Reading the interface between a minibinder and an HPt domain

The target, an HPt domain-containing protein from Candidatus Roizmanbacteria: MTNLDLAKYKSLYLKTAREHLIDLKKNLFQLNQNPTDQQLIYEVFRLFHSLKSQNYFMGFEKTANFCKALESFFRAIKEGKRNYDPTKSQVIQDTFTKLENSLANIEKDNTEIDLSQDIINLEEKLGVNMSS

The starting design, a 91-residue minibinder: DEVKELLQKALDQAEEFFDKYEEKASELDSEKREEVESAYDGYIDFFFESMGELAEAEDSDDEDEEDVIELLERILRESKNYLDKFEELVQ

Structure prediction before any mutation:
């Protein structure tokens, strides 16, 4: 994005990103109880997609790439290439904490947390390759 | 420069939506409050997804200027639809 004053969108970005995380937590809880529910799978995918897009727009590429890994994981489930495994729920819940911490750092210091190693760790735990 | 003109038009439409919401927020009655907040939240989601999609397209070597223009024209049409529906809701 060229020459946009992104600072004026920061408050709205933080509010909506945090609302998406709240919705993700609710949908993941329900998905763990109904692991094959296609509507819940779609909603989790959609929410990570939205988080990815918000972070790209604001220029928070490291946070956006972390969301992209999660989006890709749930896209594969949505497309029937993987099944959602509820025993991996804690791995996904830990990502909400990572994202909340990045949002808090952005709020405080206008800088995102470096999530590069967290992407690698996430890919190992889930069997997702972000670069593919 | 057509991309910059279309982008500015899309941002102008977003500011118009934000201004109308802020104007009407102090006048909301309880019967319309949920509908108006839902419409605003829907527009906000659309705005960030659209601008994020545009940012990804501009960073991609696979997208040419015509593809970006088509994306922006679609964003403008959808943005106008959101604005028109919101104006009807709050009239």
């Amino acid at each position: 994005m060229t020459n946009l004053d992104l600072a004026k969108y920061k408050s709205l970005y933080l509010k909506t990103a945090r609302e998406h995380l709240i919705d993700l937590k609710k949908n993941l809880f329900q998905l763990n109880q109904n692991p094959t529910d296609q509507q819940l799978i779609y909603e989790v995918f959609r929410l990570f997609h939205s988080l990815k897009s918000q972070n790209y727009f604001m220029g928070f590429e490291k946070t956006a790439n972390f969301c992209k890994a999660l989006e890709s994981f749930f896209r594969a489930i949505k497309e029937g290439k993987r099944n959602y495994d509820p025993t991996k729920s804690q791995v996904i819940q830990d990502t909400f904490t990572k994202l909340e911490n990045s949002l808090a750092n952005i709020e405080k210091d206008n800088t995102e947390i470096d999530l590069s190693q967290d992407i690698i760790n996430l890919e190992e735990k889930l069997g997702v390759n972000m670069s593919s | 420069d057509e991309v910059k003109e279309l982008l500015q038009k899309a941002l102008d439409q977003a500011e118009e939506f934000f201004d109308k919401y802020e104007e009407k927020a102090s006048e909301l009655d309880s019967e319309k409050r949920e509908e108006v907040e839902s419409a605003y939240d829907g527009y906000i989601d659309f705005f960030f997804e659209s601008m994020g999609e545009l940012a990804e397209a501009e960073d991609s070597d696979d997208e040419d200027e015509e593809d970006v223009i088509e994306l922006l024209e679609r964003i403008l049409r959808e943005s106008k639809n959101y604005l028109d529906k919101f104006e009807e809701l709050v009239q």

The site is mostly helical. The target offers a hydrophobic patch (Tyr9, Leu12, Tyr13, Phe57), polar neighbors (His20, His49, Ser50, Ser53, Gln54) and several lysines, which the binder meets with its first two helices. All structures and binding outcomes here are computed predictions, with no measured affinities behind them. Each variant is built on and compared with the reference, the best design up to that point.

Here's the takeaway for L7Y+E53D: predicted binding improves. In helix 1, Leu7 rests against the target's Met1, whereas Tyr7 only grazes its Thr2, Leu4 and Phe57. In helix 2, Glu53 has no steady partner, but the shorter Asp53 hydrogen-bonds to the target's His49 and Ser53. Those bonds are a plausible source of the gain, though neither replacement is tested alone. This becomes the reference.

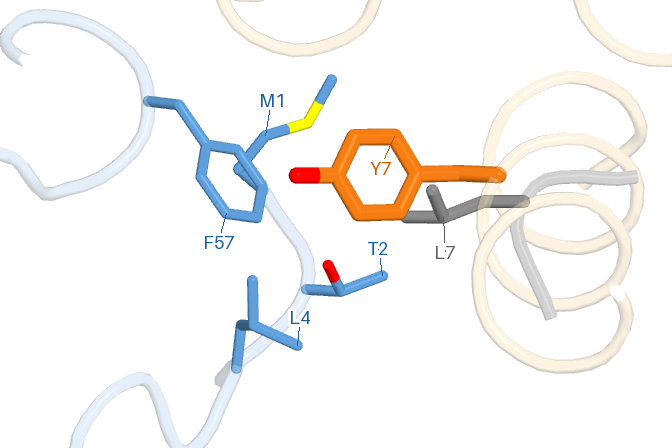
L7Y beside target Met1, Thr2, Leu4 and Phe57, with the old side chain gray, the new one orange and target residues blue. Dashes in these pictures mark polar contacts in a single prediction; only those that persist from model to model count as bonds in the text.

By the model's reckoning, F47L+M51F is a far weaker binder than the reference. Phe47 in helix 2 lies against the target's Tyr9 and Phe57, and the smaller leucine holds neither. Phe51 keeps methionine's contact with target Phe57, but the pose shifts and the salt bridge from binder Glu15 to target Lys8 disappears.

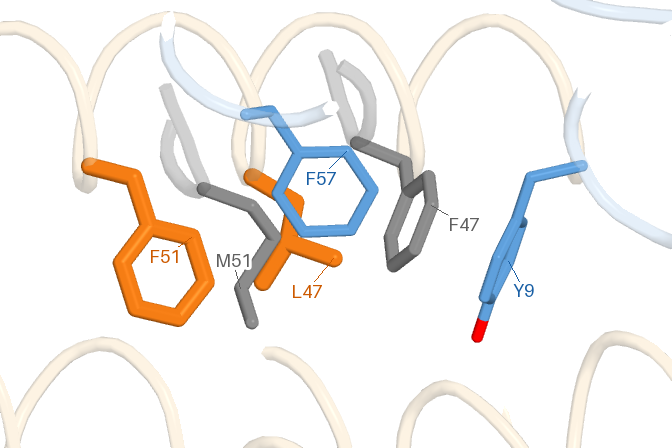
F47L+M51F with target Tyr9 and Phe57.

With E15I+F48L+E58L, predicted binding appears greatly diminished. The model cannot place this variant reliably, so its contacts are unknown. In the reference, Glu15 pairs with target Lys8, Glu58 touches target Met1, and Phe48 nestles among the target's Tyr9, Leu12, Tyr13, Thr16, Gln54 and Phe57. Any of the three replacements could be responsible.

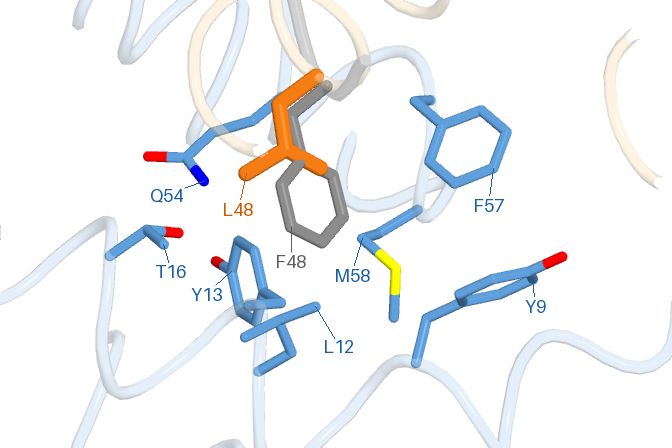
F48L laid onto the reference pose, near target Tyr13, Gln54 and Phe57.

K4Y+Y7L+E58D is predicted to be unfavorable for binding. Position 4 has no steady contact either way. Leu7 returns to target Met1, while the shorter Asp58 loses hold of it. Hydrogen bonds from binder Glu49 to target Ser50 and from binder Asp53 to target His49 also go, which may contribute.

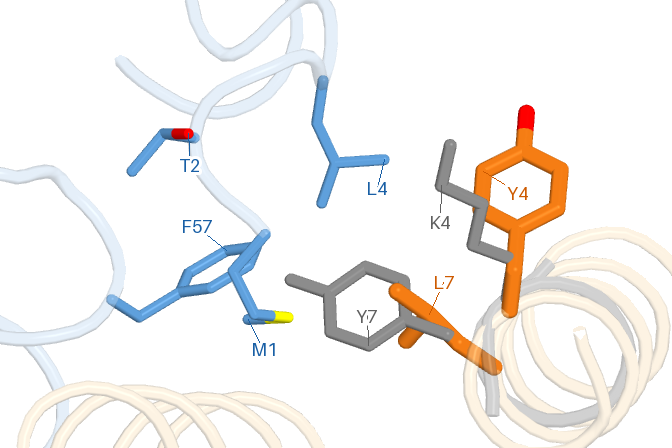
Y7L+K4Y with target Met1, Thr2, Leu4 and Phe57.

For L11A+F48D+E56R+E58N, predicted binding deteriorates sharply, and no dependable pose emerges. Alanine trims the side chain that meets target Leu4, and asparagine replaces the one at target Met1. Asp48 would bury a charge in the hydrophobic patch, while Arg56 reverses a charge that pairs with the target's Lys52 and Lys68. Both look costly.

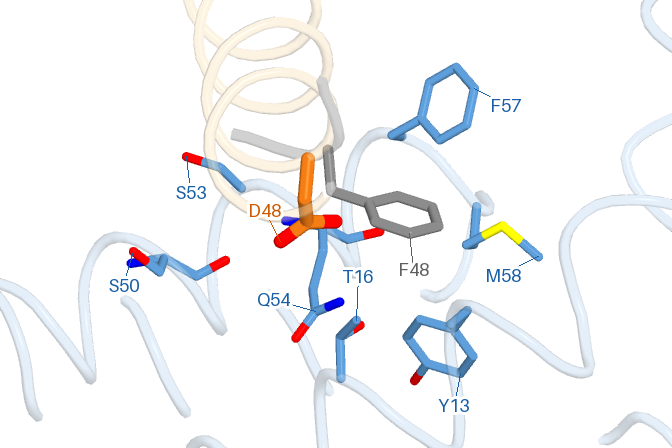
F48D laid onto the reference pose, near target Tyr13, Thr16, Gln54 and Phe57.

The model rates L11Y+D53L+A55W a much weaker binder than the reference, again with an uncertain placement. Leucine cannot make Asp53's hydrogen bonds, and the two large rings may crowd the spots where Leu11 meets target Leu4 and Ala55 meets target Tyr56.

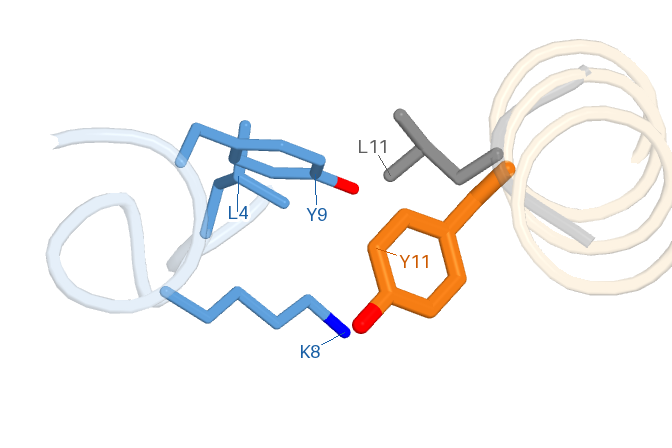
L11Y laid onto the reference pose, near target Leu4, Lys8 and Tyr9.

With Y7M+F48Y, modelled binding appears much reduced. Met7 settles against target Met1. Tyr48 keeps most of phenylalanine's contacts and adds hydrogen bonds to the backbone of target Tyr9 and Tyr13. However, binder Glu49 loses its bond to target Ser50, and Asp53 loses both of its own. Accommodating the hydroxyl may disturb helix 2.

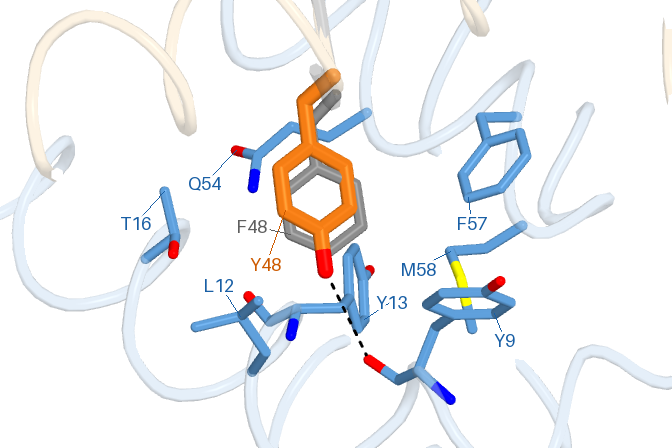
F48Y among target Tyr9, Leu12, Tyr13, Gln54 and Phe57.

V3I+F48I is unfavorable for predicted binding. Ile3 gives up valine's faint touch on target Met1. Ile48 retains the target's Tyr9, Gln54 and Phe57 but misses Leu12, Tyr13 and Thr16, and neighboring contacts rearrange. A side chain that branches close to the backbone may fit this pocket poorly.

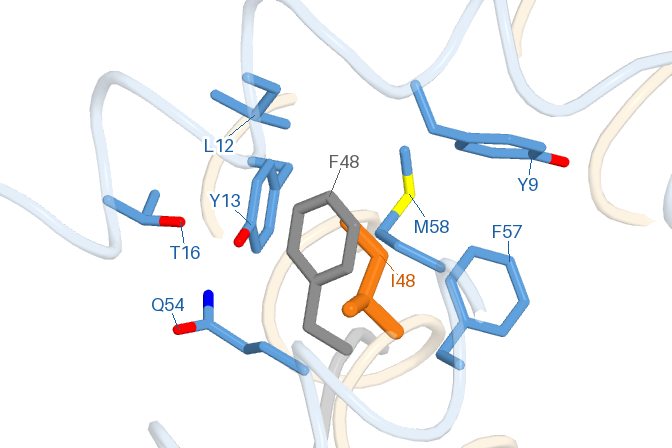
F48I among target Tyr9, Tyr13, Gln54 and Phe57.

The takeaway for Y7K+I44L+F48V is that predicted binding falls steeply. Lys7 just brushes target Met1, and Leu44 adds target Tyr9 to isoleucine's contact with Leu12. Val48 reaches only the target's Gln54 and Phe57, probably leaving the pocket underfilled.

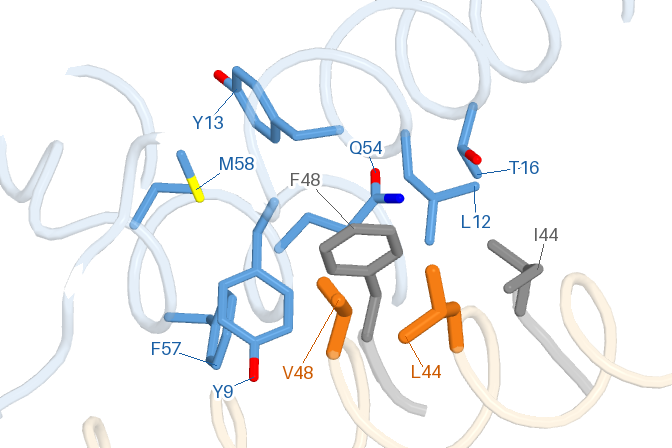
F48V+I44L with target Tyr9, Leu12, Tyr13, Gln54 and Phe57.

By the model's reckoning, F48L+S50D+E56Q+D64S is a stronger binder than the reference. Leu48 touches less than phenylalanine but, unlike isoleucine or valine, keeps target Tyr13 along with Gln54 and Phe57. Gln56 trades glutamate's salt bridges for hydrogen bonds to target Lys52 and Ser53, still leaning on target Tyr56. Binder Asp45 gains contact with target Thr16, while binder positions 50 and 64 have no steady partner before or after. The credit cannot be divided, but leucine is evidently tolerated at 48, despite its earlier showing. This is the new reference.

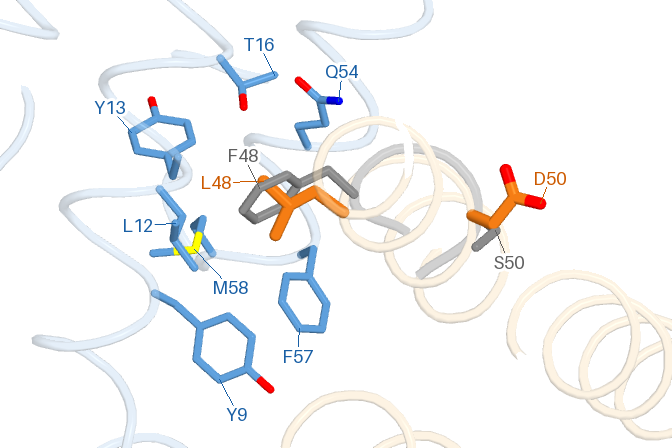
F48L+S50D with target Tyr13, Gln54 and Phe57.

In the presence of D45V+E49D, predicted binding is greatly diminished. Asp45 in helix 2 hydrogen-bonds to the target's His20 and Gln54, whereas nonpolar valine only skims the surface. Asp49 bonds to target Ser50 and Gln54 but loses glutamate's reach to His49. Binder Leu48 also leaves target Tyr13, and Asp53 loses its bond to target His49, suggesting a wider loosening.

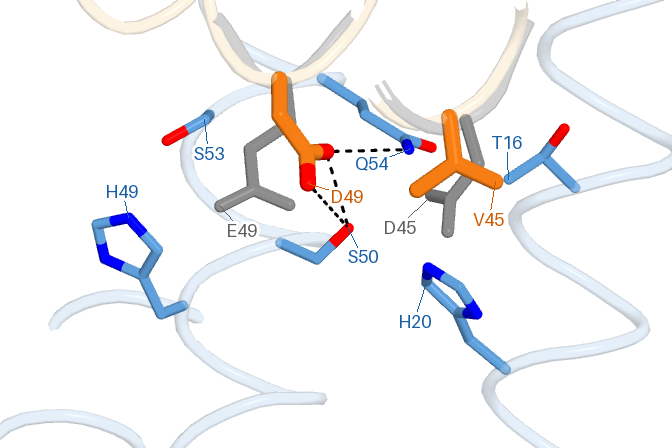
D45V+E49D with target Thr16, His20, His49, Ser50 and Gln54.

E15V+E49Y is computed to be highly unfavorable for binding, and yields no trustworthy pose. Valine cannot form the salt bridge to target Lys8, and tyrosine may be too bulky where Glu49 fits against the target's His49, Ser50 and Gln54.

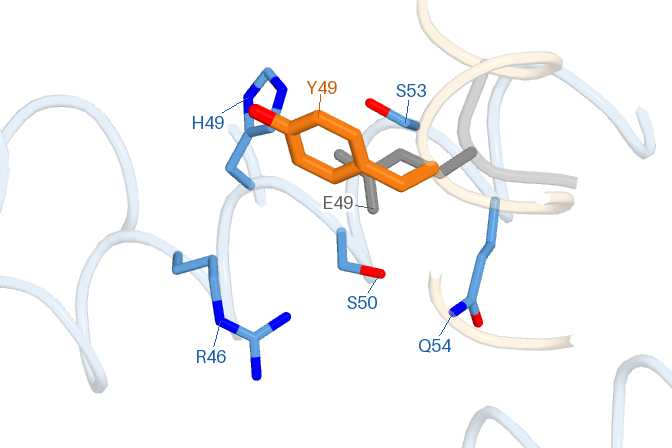
E49Y with target His49, Ser50 and Gln54.

For E15V+E49T+G52M, predicted binding drops heavily, with the pose again unresolved. The bridge to target Lys8 is forfeited once more, and position 49 is shortened. Gly52 sits just off the target's Ser53, Tyr56 and Phe57, so methionine may lack room there.

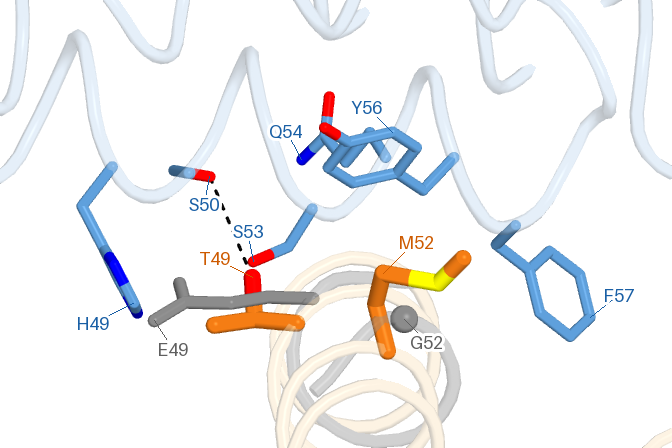
E49T+G52M with target His49, Ser50, Ser53, Tyr56 and Phe57.

The model makes D45E+F47R a far weaker binder than the reference and cannot settle on a placement. Glutamate may overshoot Asp45's partners, target His20 and Gln54, and arginine puts a charge where a ring meets target Tyr9 and Phe57.

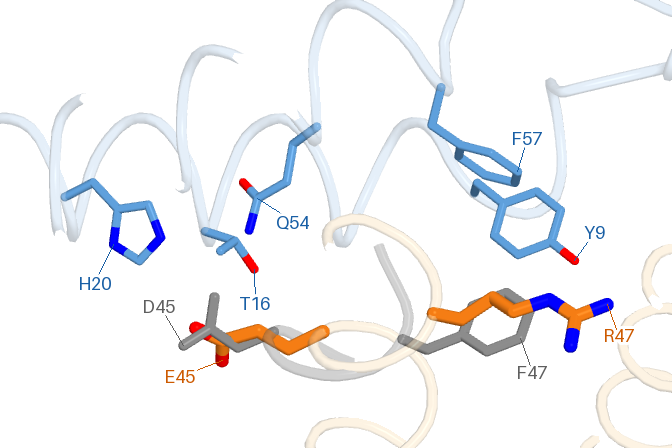
D45E+F47R with target Tyr9, His20, Gln54 and Phe57.

With F18I+E49T+A55K, predicted binding appears enhanced. Ile18 in helix 1 keeps target Leu12 while releasing Lys8 and Tyr9. Thr49 gives up glutamate's bonds to target His49 and Ser50, but still rests on Ser50 and bonds to Gln54. Lys55 reaches the backbone of target Tyr56 with a hydrogen bond alanine cannot make. Threonine's fit here suggests that its earlier poor showing owes more to E15V or G52M. This variant becomes the reference.

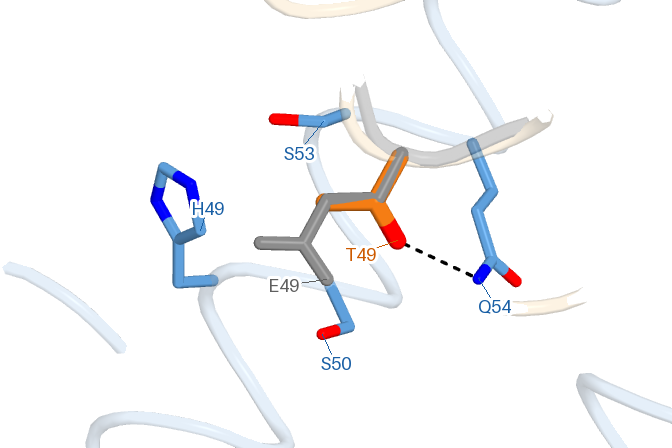
E49T with target His49, Ser50, Ser53 and Gln54.

E15Y+L48F+M51A is predicted to be strongly unfavorable for binding. Tyr15 exchanges the salt bridge to target Lys8 for contact with target Asp5 and Tyr9. Phe48 regains target Tyr9 and Leu12, and Ala51 still touches target Phe57, though with much less side chain. Binder Phe47 loses target Tyr9. New salt bridges from binder Asp19 and Glu37 to target Lys8 and Lys15, respectively, apparently do not compensate.

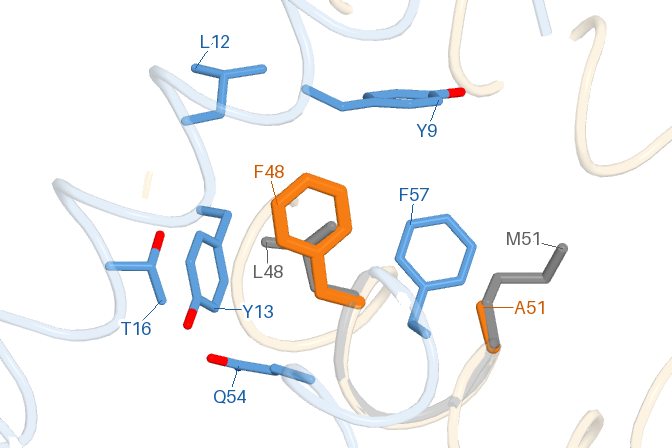
L48F+M51A with target Tyr9, Leu12, Tyr13 and Phe57.

Here's the takeaway for A14K+E15N+E37D: predicted binding deteriorates. Lys14 turns a faint touch on target Tyr9 into a hydrogen bond, but neutral Asn15 loses target Lys8. Asp37 gives up a marginal contact with target Lys15, and binder Ile18 leaves target Leu12. The missing salt bridge is a likely contributor.

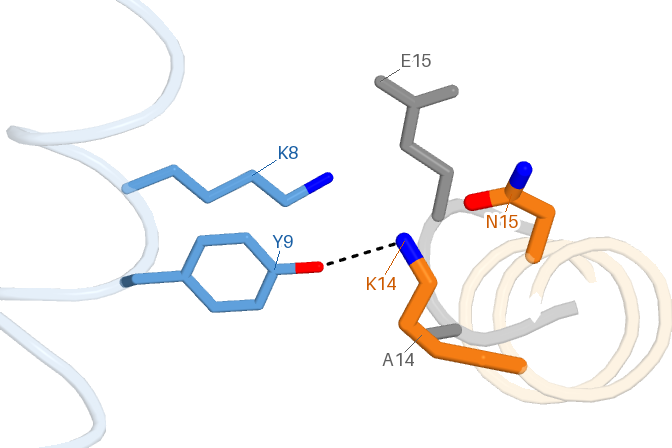
A14K+E15N with target Lys8 and Tyr9.

The best design overall carries L7Y+F18I+F48L+E49T+S50D+E53D+A55K+E56Q+D64S. It is predicted to bind far better than the start, with a confidently modelled interface.

Its sequence: DEVKELYQKALDQAEEFIDKYEEKASELDSEKREEVESAYDGYIDFFLTDMGDLKQAEDSDDESEEDVIELLERILRESKNYLDKFEELVQ

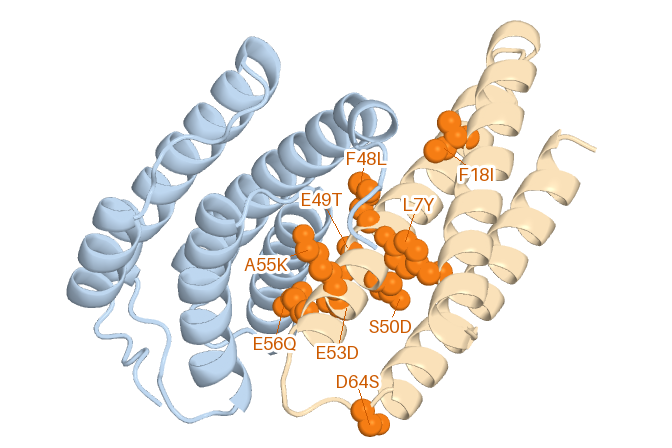
The whole final complex, with the target pale blue, the binder pale orange and side chains that differ from the start as orange spheres.

The predictions favor a hydrophobic center on binder helix 2: phenylalanine at 47 against target Tyr9 and Phe57, leucine or phenylalanine at 48 reaching target Tyr13, and methionine at 51 on target Phe57. Around it they favor polar side chains: Asp45 for target His20 and Gln54, Thr49 for target Gln54, Asp53 for target His49 and Ser53, Lys55 for the backbone of target Tyr56, and Gln56 for target Lys52 and Ser53. On helix 1, they favor Leu11 and Ile18 against target Leu4 and Leu12, and Glu15 opposite target Lys8, since every variant replacing that glutamate fares worse.

They argue against charge at binder positions 47 and 48, valine, isoleucine or tyrosine at 48, and added bulk at 49 or 52. Because the replacements all come in groups, these preferences are inferences, and they are firmest where several variants agree.